# A nanobody against a ferric uptake regulation protein

The target is the ferric uptake regulation protein of Alloprevotella, or possibly one domain of it.

Target sequence: MKRRTAINCLKKSGVKPSLQRIAILDYLLSHATHPAVDEIYETLVKDIPTLSRTTVYNTLHLFAENGLATQMALDEQRVRFDGNVSPHAHFHCRCCQKIFDLPLPSGMPMEGEALSEDLKVEQVEVNYRGICAECQKKQELN

Starting nanobody: DVQLVESGGGLVQPGGSLRLSCAASESIFRSNYMAWYRQGPGEQRELVAVISNDGDSVYADSVKGRFTISRDNAKNMVYLLMSNLRPEDTAVYYCNRLLKGPWGQGTQVTVSS

Predicted complex (target, then binder):
């Protein structure tokens, strides 16, 4: 059984593999935590001491430009990244700051589809903001 | 149980060569990647080389052209061929899957006159 690996993803996208690029992309593919730059840096610098925050930042943007990751604007305090580039939606809890993955609503236009003769969709983002069930329970007890 | 056994280290003169071996349990070996790390005295552990389950490999700049990682999927073995060794390559070398514990005991490589 072939496994989807960071090396294969980099090769398919035309991004030249390097140790740092493989490590950063593998982190994204292995963690559904929607991490920010600092989380990735602090984890990886333990094994790659020459890694800098600037390198992580630039690498994540390179991935986003090449379809290997999605830069998320949902968390206004931190730029977050998602290694799952398949179409899906997100929910951001303003109380605990967790981001949850959700399926897309049915019936909406997808990337590459025309909304009209003059409008072609290049990107669709579905973001919800609110309070998750766990945080709602805590508010009820207070 | 998860097991990693590194071997093949030793004392070697600058410019010399060593071949490290790693026996990994099947569960570790079936991960997407196997890797070699090293840790010098008083230093943090450093990722040296990585190899995918398909055999594609990538190296740290400090060892590129001198080290070769390889794997034998039938034996659940990973190897690190080190050539043109330098004093700065002195370290305990560990193998593992990428960025996950637990760690083996490692194998000491000492490059000295």
């Amino acid at each position: 059984m072939k496994r989807r690996t960071a090396i294969n993803c980099l090769k398919k996208s035309g991004v030249k593999p390097s140790l740092q690029r493989i490590a950063i992309l593998d982190y994204l593919l292995s963690h559904a935590t929607h991490p920010a730059v600092d989380e990735i840096y602090e984890t990886l610098v333990k094994d790659i001491p020459t890694l800098s925050r600037t390198t992580v930042y630039n690498t994540l943007h390179l991935f986003a430009e090449n379809g290997l990751a999605t830069q998320m604007a949902l968390d206004e305090q931190r730029v977050r990244f998602d290694g799952n580039v398949s179409p899906h939606a997100h929910f951001h809890c303003r109380c605990c700051q967790k981001i949850f993955d959700l399926p897309l609503p049915s019936g909406m236009p997808m990337e590459g589809e025309a909304l009209s003769e003059d409008l072609k969709v290049e990107q669709v983002e579905v973001n919800y903001r609110g309070i998750c069930a766990e945080c709602q329970k805590k508010q009820e007890l207070n | 149980d998860v097991q990693l056994v590194e071997s093949g280290g030793g004392l070697v003169q600058p410019g010399g060569s060593l071949r490290l071996s790693c026996a990994a349990s099947e569960s570790i070996f079936r991960s997407n990647y196997m890797a070699w790390y090293r840790q010098g005295p008083g230093e943090q552990r450093e990722l040296v080389a990585v190899i995918s389950n398909d055999g594609d490999s990538v190296y740290a700049d400090s060892v590129k052209g001198r080290f070769t990682i390889s794997r034998d999927n039938a034996k659940n073995m990973v190897y690190l061929l080190m050539s043109n060794l330098r004093p700065e390559d002195t370290a305990v070398y560990y193998c593992n899957r990428l960025l996950k514990g637990p760690w083996g005991q490692g194998t000491q490589v000492t490059v000295s006159s």

The site combines helices, bearing Ile7, Leu19, Ile22, Asp26, Leu44 and Asp47, with loops that include Pro17, Ser18 and Pro49. Numbering is sequential along each chain and follows no antibody scheme.

All structures and binding effects here are computed rather than measured. Each step modifies the working design, the best one so far, and is compared with it.

## Step 1: R30S

The binder's Arg30, in CDR1, has no stable contact with the target. Does R30S improve binding?

No, predicted binding is on a par, and arginine stays. Serine finds no lasting partner either, suggesting that the positive charge contributes little here.

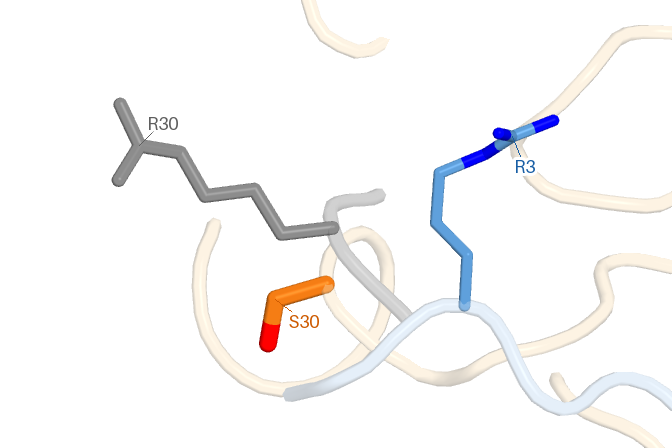
R30S near target Arg3, with the old side chain in gray, the new one in orange and target residues in blue. Dashes in these pictures mark polar contacts in a single prediction; the description keeps to bonds found in a majority of the models.

## Step 2: K100Y

Lys100, in the binder's CDR3, also lacks a consistent partner. Does K100Y favor or disfavor binding?

It disfavors predicted binding and is set aside. The variant cannot be placed reliably on the target, so there are no contacts to explain why.

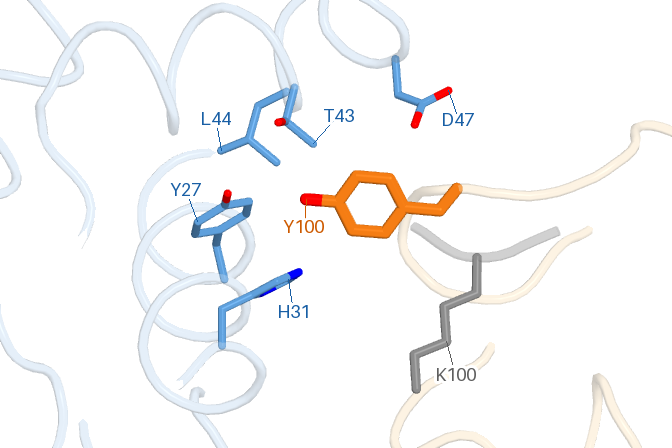
K100Y with target Tyr27, His31, Thr43, Leu44 and Asp47.

## Step 3: D56W

The binder's Asp56, in CDR2, rests against target Ile7. How does D56W alter the interaction?

The predicted interaction is diminished, and aspartate stays. No dependable binding arrangement emerges. Tryptophan adds bulk and removes a negative charge, and either could matter.

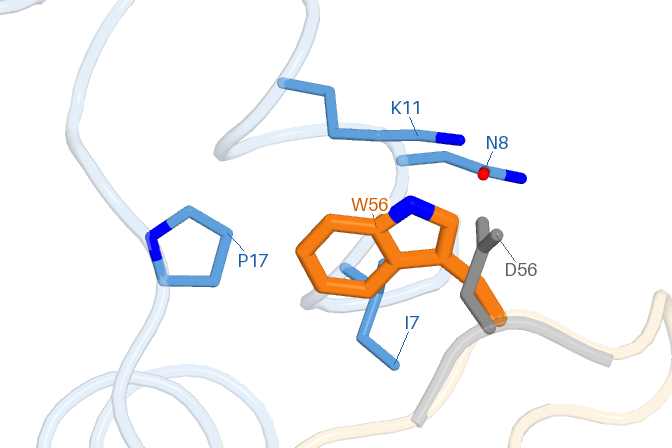
D56W with target Ile7, Asn8, Lys11 and Pro17.

## Step 4: N32R and Y33F

In the binder's CDR1, Asn32 grazes target Arg3. Tyr33 lies against target Thr5, Ile7 and Asp26 and hydrogen-bonds to the backbone of Ala6. Do N32R and Y33F together compromise binding?

They don't; they are predicted to strengthen it, and both enter the working design. Arg32 forms a salt bridge with target Asp26 and a hydrogen bond to target Ser30. Phe33, lacking the hydroxyl, gives up the hydrogen bond and nestles against Ala6, Ile7, Ile22 and Asp26. Charge pairing and a better nonpolar fit are both plausible, but this step cannot separate them.

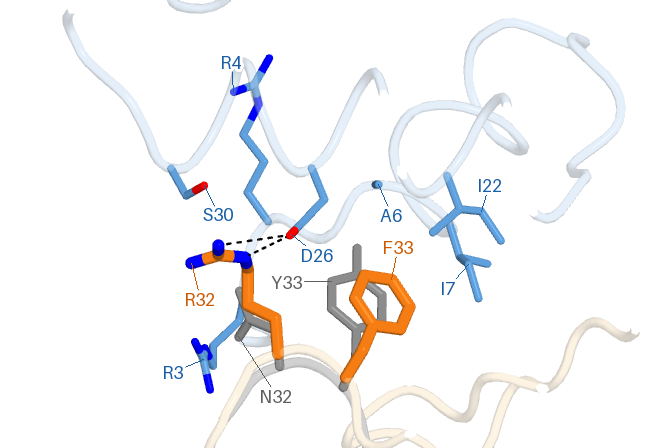
N32R and Y33F with target Arg3, Ala6, Ile7, Ile22, Asp26 and Ser30.

## Step 5: V50I

Val50, in the binder's CDR2, touches target Leu19. Would one expect the V50I variant to bind less well than the working design?

Yes, weaker binding is expected, so valine remains. Isoleucine reaches target Ile22 as well as Leu19, but the added contact does not pay off. Its extra carbon may crowd an already snug patch.

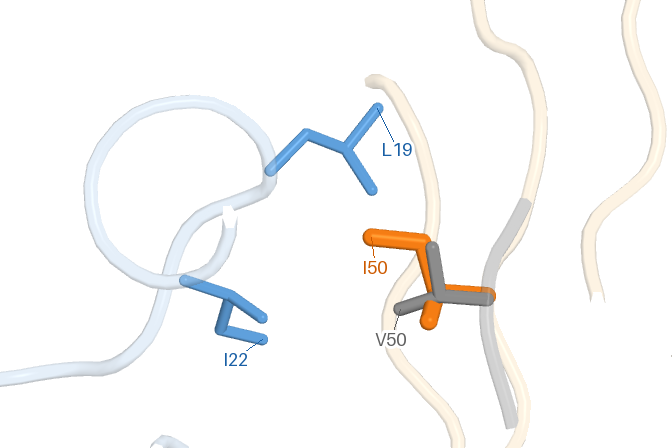
V50I with target Leu19 and Ile22.

## Step 6: R30Y

The binder's Arg30 still has no regular partner on the target. Does R30Y make a better, worse or equivalent binder?

A better binder is predicted, and Tyr30 is carried forward. The ring only brushes target Arg3, while the binder's framework Gln44 gains hydrogen bonds to the backbone of target Val45 and Lys46. The benefit may be indirect, through loop shape or how the nanobody sits.

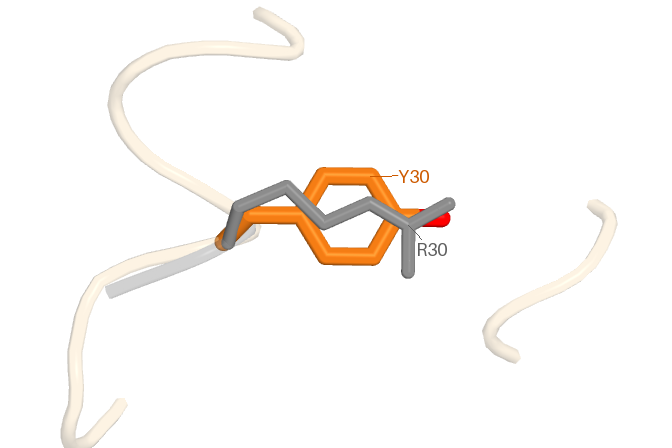
R30Y, with no target residue close enough to be drawn.

## Step 7: V58D

Val58, in the binder's CDR2, sits against target Pro17, Ser18, Leu19 and Ile22. Does V58D improve on the working design?

No, predicted binding declines sharply, and valine is kept. Aspartate hydrogen-bonds to the Ser18 backbone and still meets Ile22, but loses Pro17 and Leu19. The binder's Gln44 also loses its hydrogen bonds to the target backbone. Burying a charge on this largely nonpolar patch probably costs more than the new bond returns.

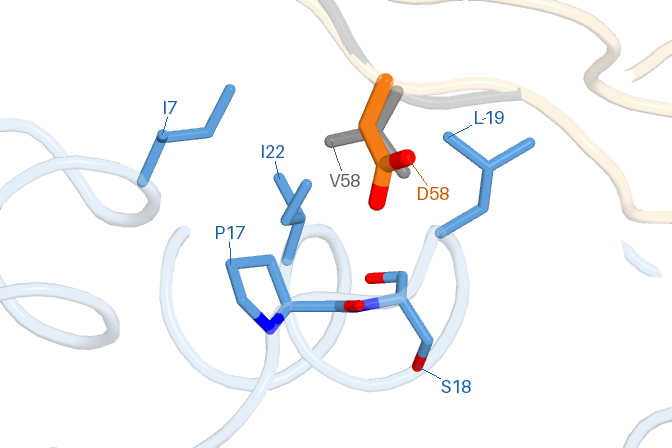
V58D with target Ile7, Pro17, Ser18, Leu19 and Ile22.

## Step 8: D56I

In the current working design, the binder's Asp56 touches target Ile7 and forms a salt bridge with Lys11. Is D56I favorable or unfavorable for binding?

It is predicted to be strongly unfavorable and is dropped. The modelled complex is too uncertain to read. Isoleucine might seem a natural partner for Ile7, but it cannot pair with Lys11, which may be part of the cost.

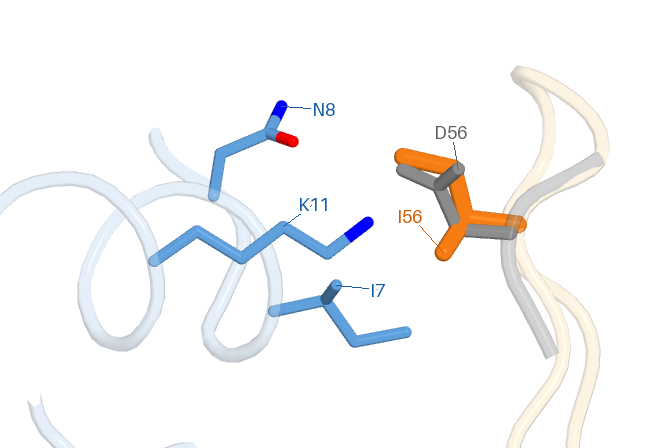
D56I with target Ile7, Asn8 and Lys11.

## Step 9: Y30L

The binder's Tyr30 makes only glancing contact with target Arg3. What does Y30L do to the interaction?

It diminishes the predicted interaction, so tyrosine stays. Leucine holds no contact with the target. Hydrophobicity alone seems not to reproduce tyrosine's effect, though the contacts leave the reason open.

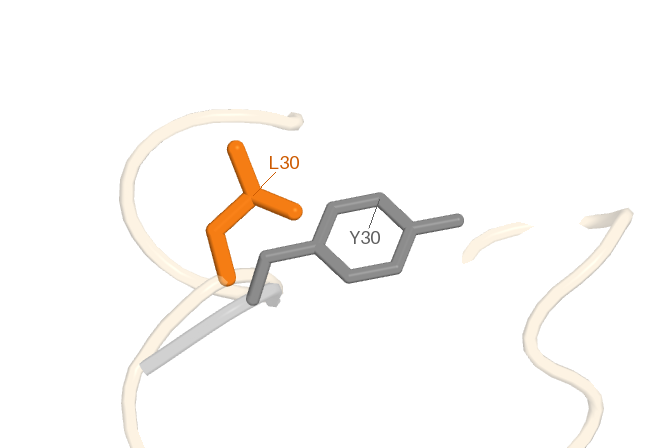
Y30L, with no target residue near enough to appear.

## Step 10: R32E and D56Y

The binder's Arg32 pairs with target Asp26 and hydrogen-bonds to target Ser30, while its Asp56 meets Ile7 and pairs with Lys11. Do R32E and D56Y together compromise binding?

No, predicted binding is intact, though without a gain neither is adopted. Glu32 touches target Thr5 and hydrogen-bonds to the Ala6 backbone, but brings a like charge near Asp26. Tyr56 spreads over target Ile7, Lys11 and Pro17, and the binder's Val50 loses touch with Leu19. New contacts may offset the lost salt bridges, so neither substitution can be called neutral on its own.

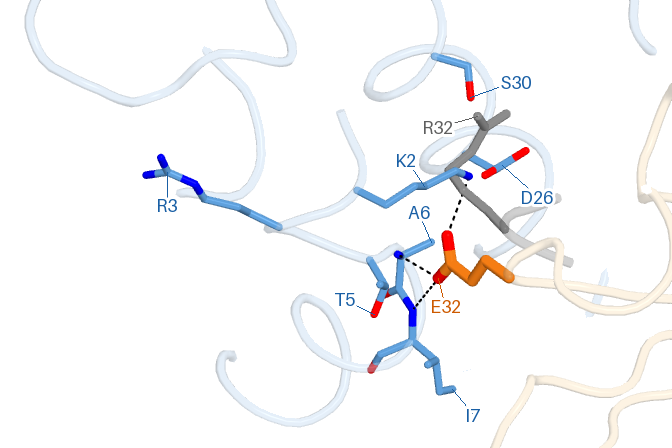
R32E with target Arg3, Thr5, Ala6, Ile7, Asp26 and Ser30.

## Step 11: S31A and L98P

The binder's Ser31, in CDR1, skims target Arg3, and its Leu98, in CDR3, leans on Asp26. Would one expect weaker binding with S31A and L98P?

Yes, much weaker binding is expected, and both are discarded. The variant settles into no convincing position. Proline could distort CDR3 and remove leucine's packing, but a contribution from S31A cannot be excluded.

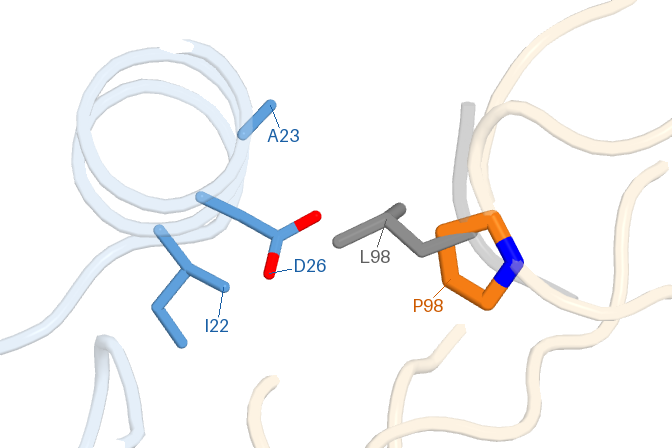
L98P, with the variant laid onto the earlier design's pose, beside target Ile22, Ala23 and Asp26.

## Step 12: D56N

The binder's Asp56 still contacts target Ile7 and pairs with Lys11. Is the D56N variant better, worse or equivalent?

It is a far worse binder by prediction, with no trustworthy placement, and aspartate is retained. Asparagine is nearly the same shape but neutral, which points to a role for the charge. The tyrosine variant in step 10 holds up without that charge, perhaps through broader packing or its accompanying substitution.

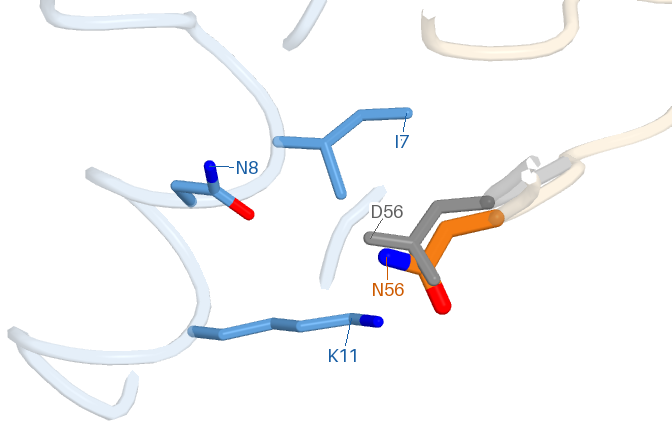
D56N with target Ile7, Asn8 and Lys11.

## Step 13: R32P

The binder's Arg32 has its salt bridge to target Asp26 and its hydrogen bond to target Ser30. Is binding improved by R32P?

No, predicted binding is about level, and arginine stays. Proline loses both interactions and only grazes target Thr5. The salt bridge therefore seems dispensable. This hints that Phe33 matters more in step 4, although Y33F has not been tested alone.

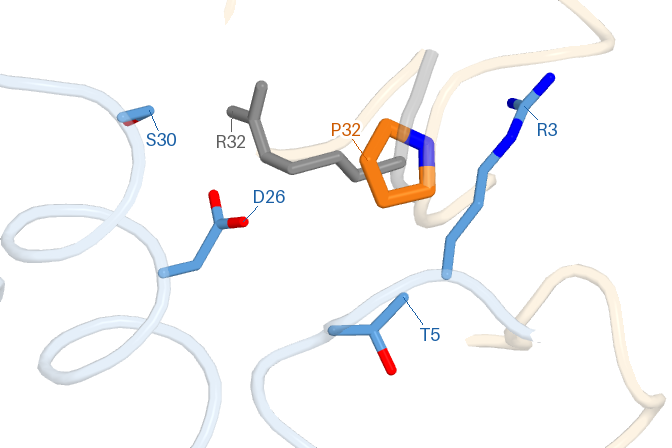
R32P with target Arg3, Thr5, Asp26 and Ser30.

## Step 14: K100Y

The binder's Lys100 remains without a settled contact, and the working design now carries R30Y, N32R and Y33F. Does K100Y favor or disfavor binding here?

It favors predicted binding and joins the working design. Tyr100 hydrogen-bonds to target His31, packs against His31 and Thr43, and makes a backbone hydrogen bond with Asp47.

Elsewhere, the binder's Arg32 now also packs against target Asp26, and its framework Arg45 hydrogen-bonds to the backbone of target Lys46 and Asp47. The binder's Gln44 loses its bonds to the target backbone, and its Tyr37 leaves Asp47. The contrast with step 2 suggests that the CDR1 substitutions position the nanobody so that this tyrosine can find its partners.

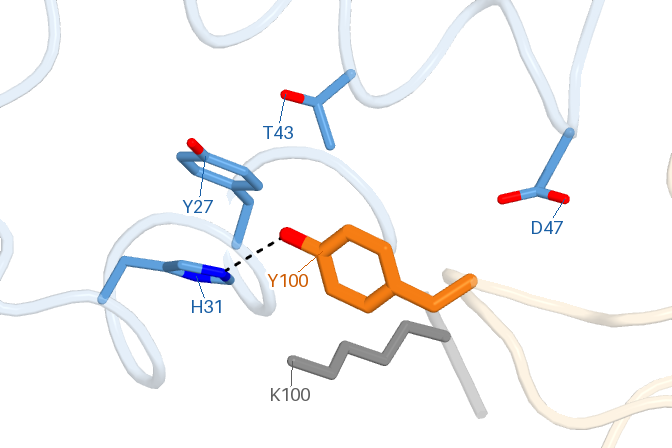
K100Y with target Tyr27, His31, Thr43 and Asp47.

## Step 15: Y100V

The binder's Tyr100 engages target His31, Thr43 and Asp47. How does Y100V change the interaction?

The predicted interaction is greatly diminished, so tyrosine remains. Valine makes only faint contact with target Asp47, and the binder's Arg45 loses its hold on Lys46, Asp47 and Pro49. New packing of binder Arg32 against target Ser30, and of binder Tyr37 against Asp47, does not compensate. Valine is probably too short to reach His31 and Thr43.

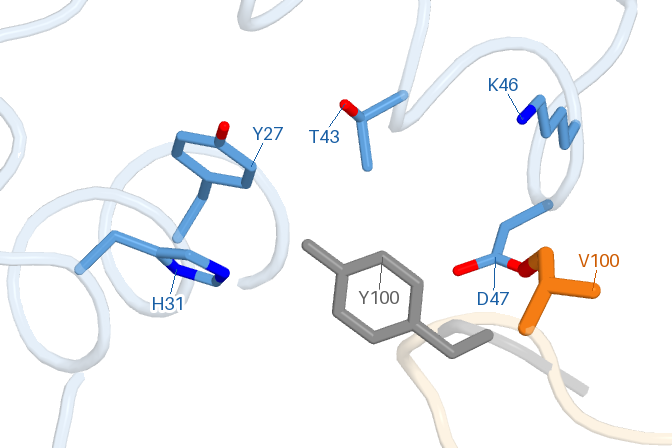
Y100V with target Tyr27, His31, Thr43, Lys46 and Asp47.

## Step 16: Y100L

The binder's Tyr100 still lies against target His31 and Thr43, with hydrogen bonds to His31 and Asp47. Does Y100L compromise binding?

Yes, predicted binding is compromised, though less than with valine, and tyrosine is kept. Leucine preserves the backbone hydrogen bond with target Asp47, and binder Leu99 gains contact with Asp26, but His31 and Thr43 are lost. Tyrosine's ring and hydroxyl appear to supply what neither aliphatic side chain can.

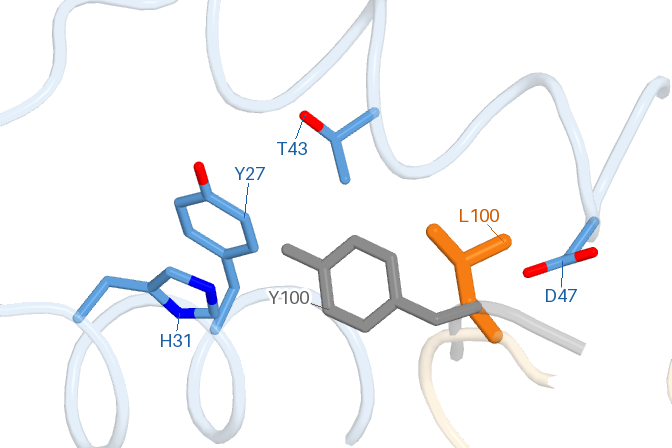
Y100L with target Tyr27, His31, Thr43 and Asp47.

## The resulting design

The best design overall comes from step 14 and carries R30Y, N32R, Y33F and K100Y. It is predicted to bind far better than the starting nanobody, and confidence in its modelled interface is moderate.

Final sequence: DVQLVESGGGLVQPGGSLRLSCAASESIFYSRFMAWYRQGPGEQRELVAVISNDGDSVYADSVKGRFTISRDNAKNMVYLLMSNLRPEDTAVYYCNRLLYGPWGQGTQVTVSS

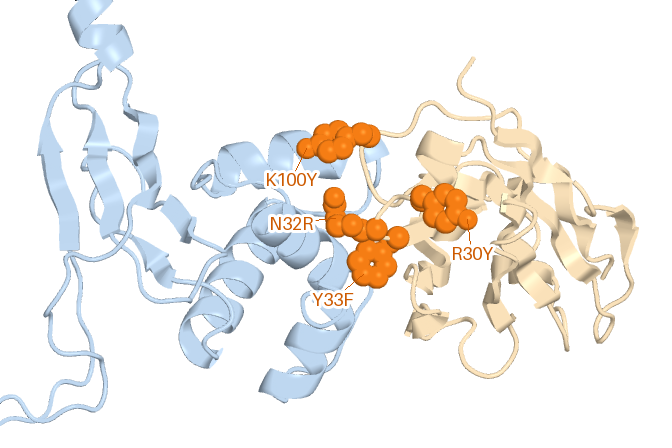
The whole final complex, with the target in pale blue, the binder in pale orange and side chains that differ from the start as orange spheres.

## What this target wants from a binder

The predictions favor nonpolar side chains over the target's Ile7, Leu19 and Ile22: phenylalanine at binder position 33, adopted together with Arg32, and compact valines at 50 and 58. Binder Leu47 also covers Leu19, while Leu98 and Leu99 meet target Ala23, Asp26, Tyr27 and Leu44.

With the revised CDR1 in place, they favor tyrosine at binder position 100, reaching target His31 and Thr43, alongside framework Arg45 bonding to the target backbone. Tyrosine is also preferred at binder position 30, despite scant contact, and aspartate at 56 outperforms every lone replacement tried. Position 32 is more tolerant, with proline about matching arginine.

In the binder, the predictions argue against a negative charge at 58, extra bulk at 50, lone swaps of Asp56 for tryptophan, isoleucine or asparagine, leucine at 30, valine or leucine at 100, and the pairing of S31A with L98P.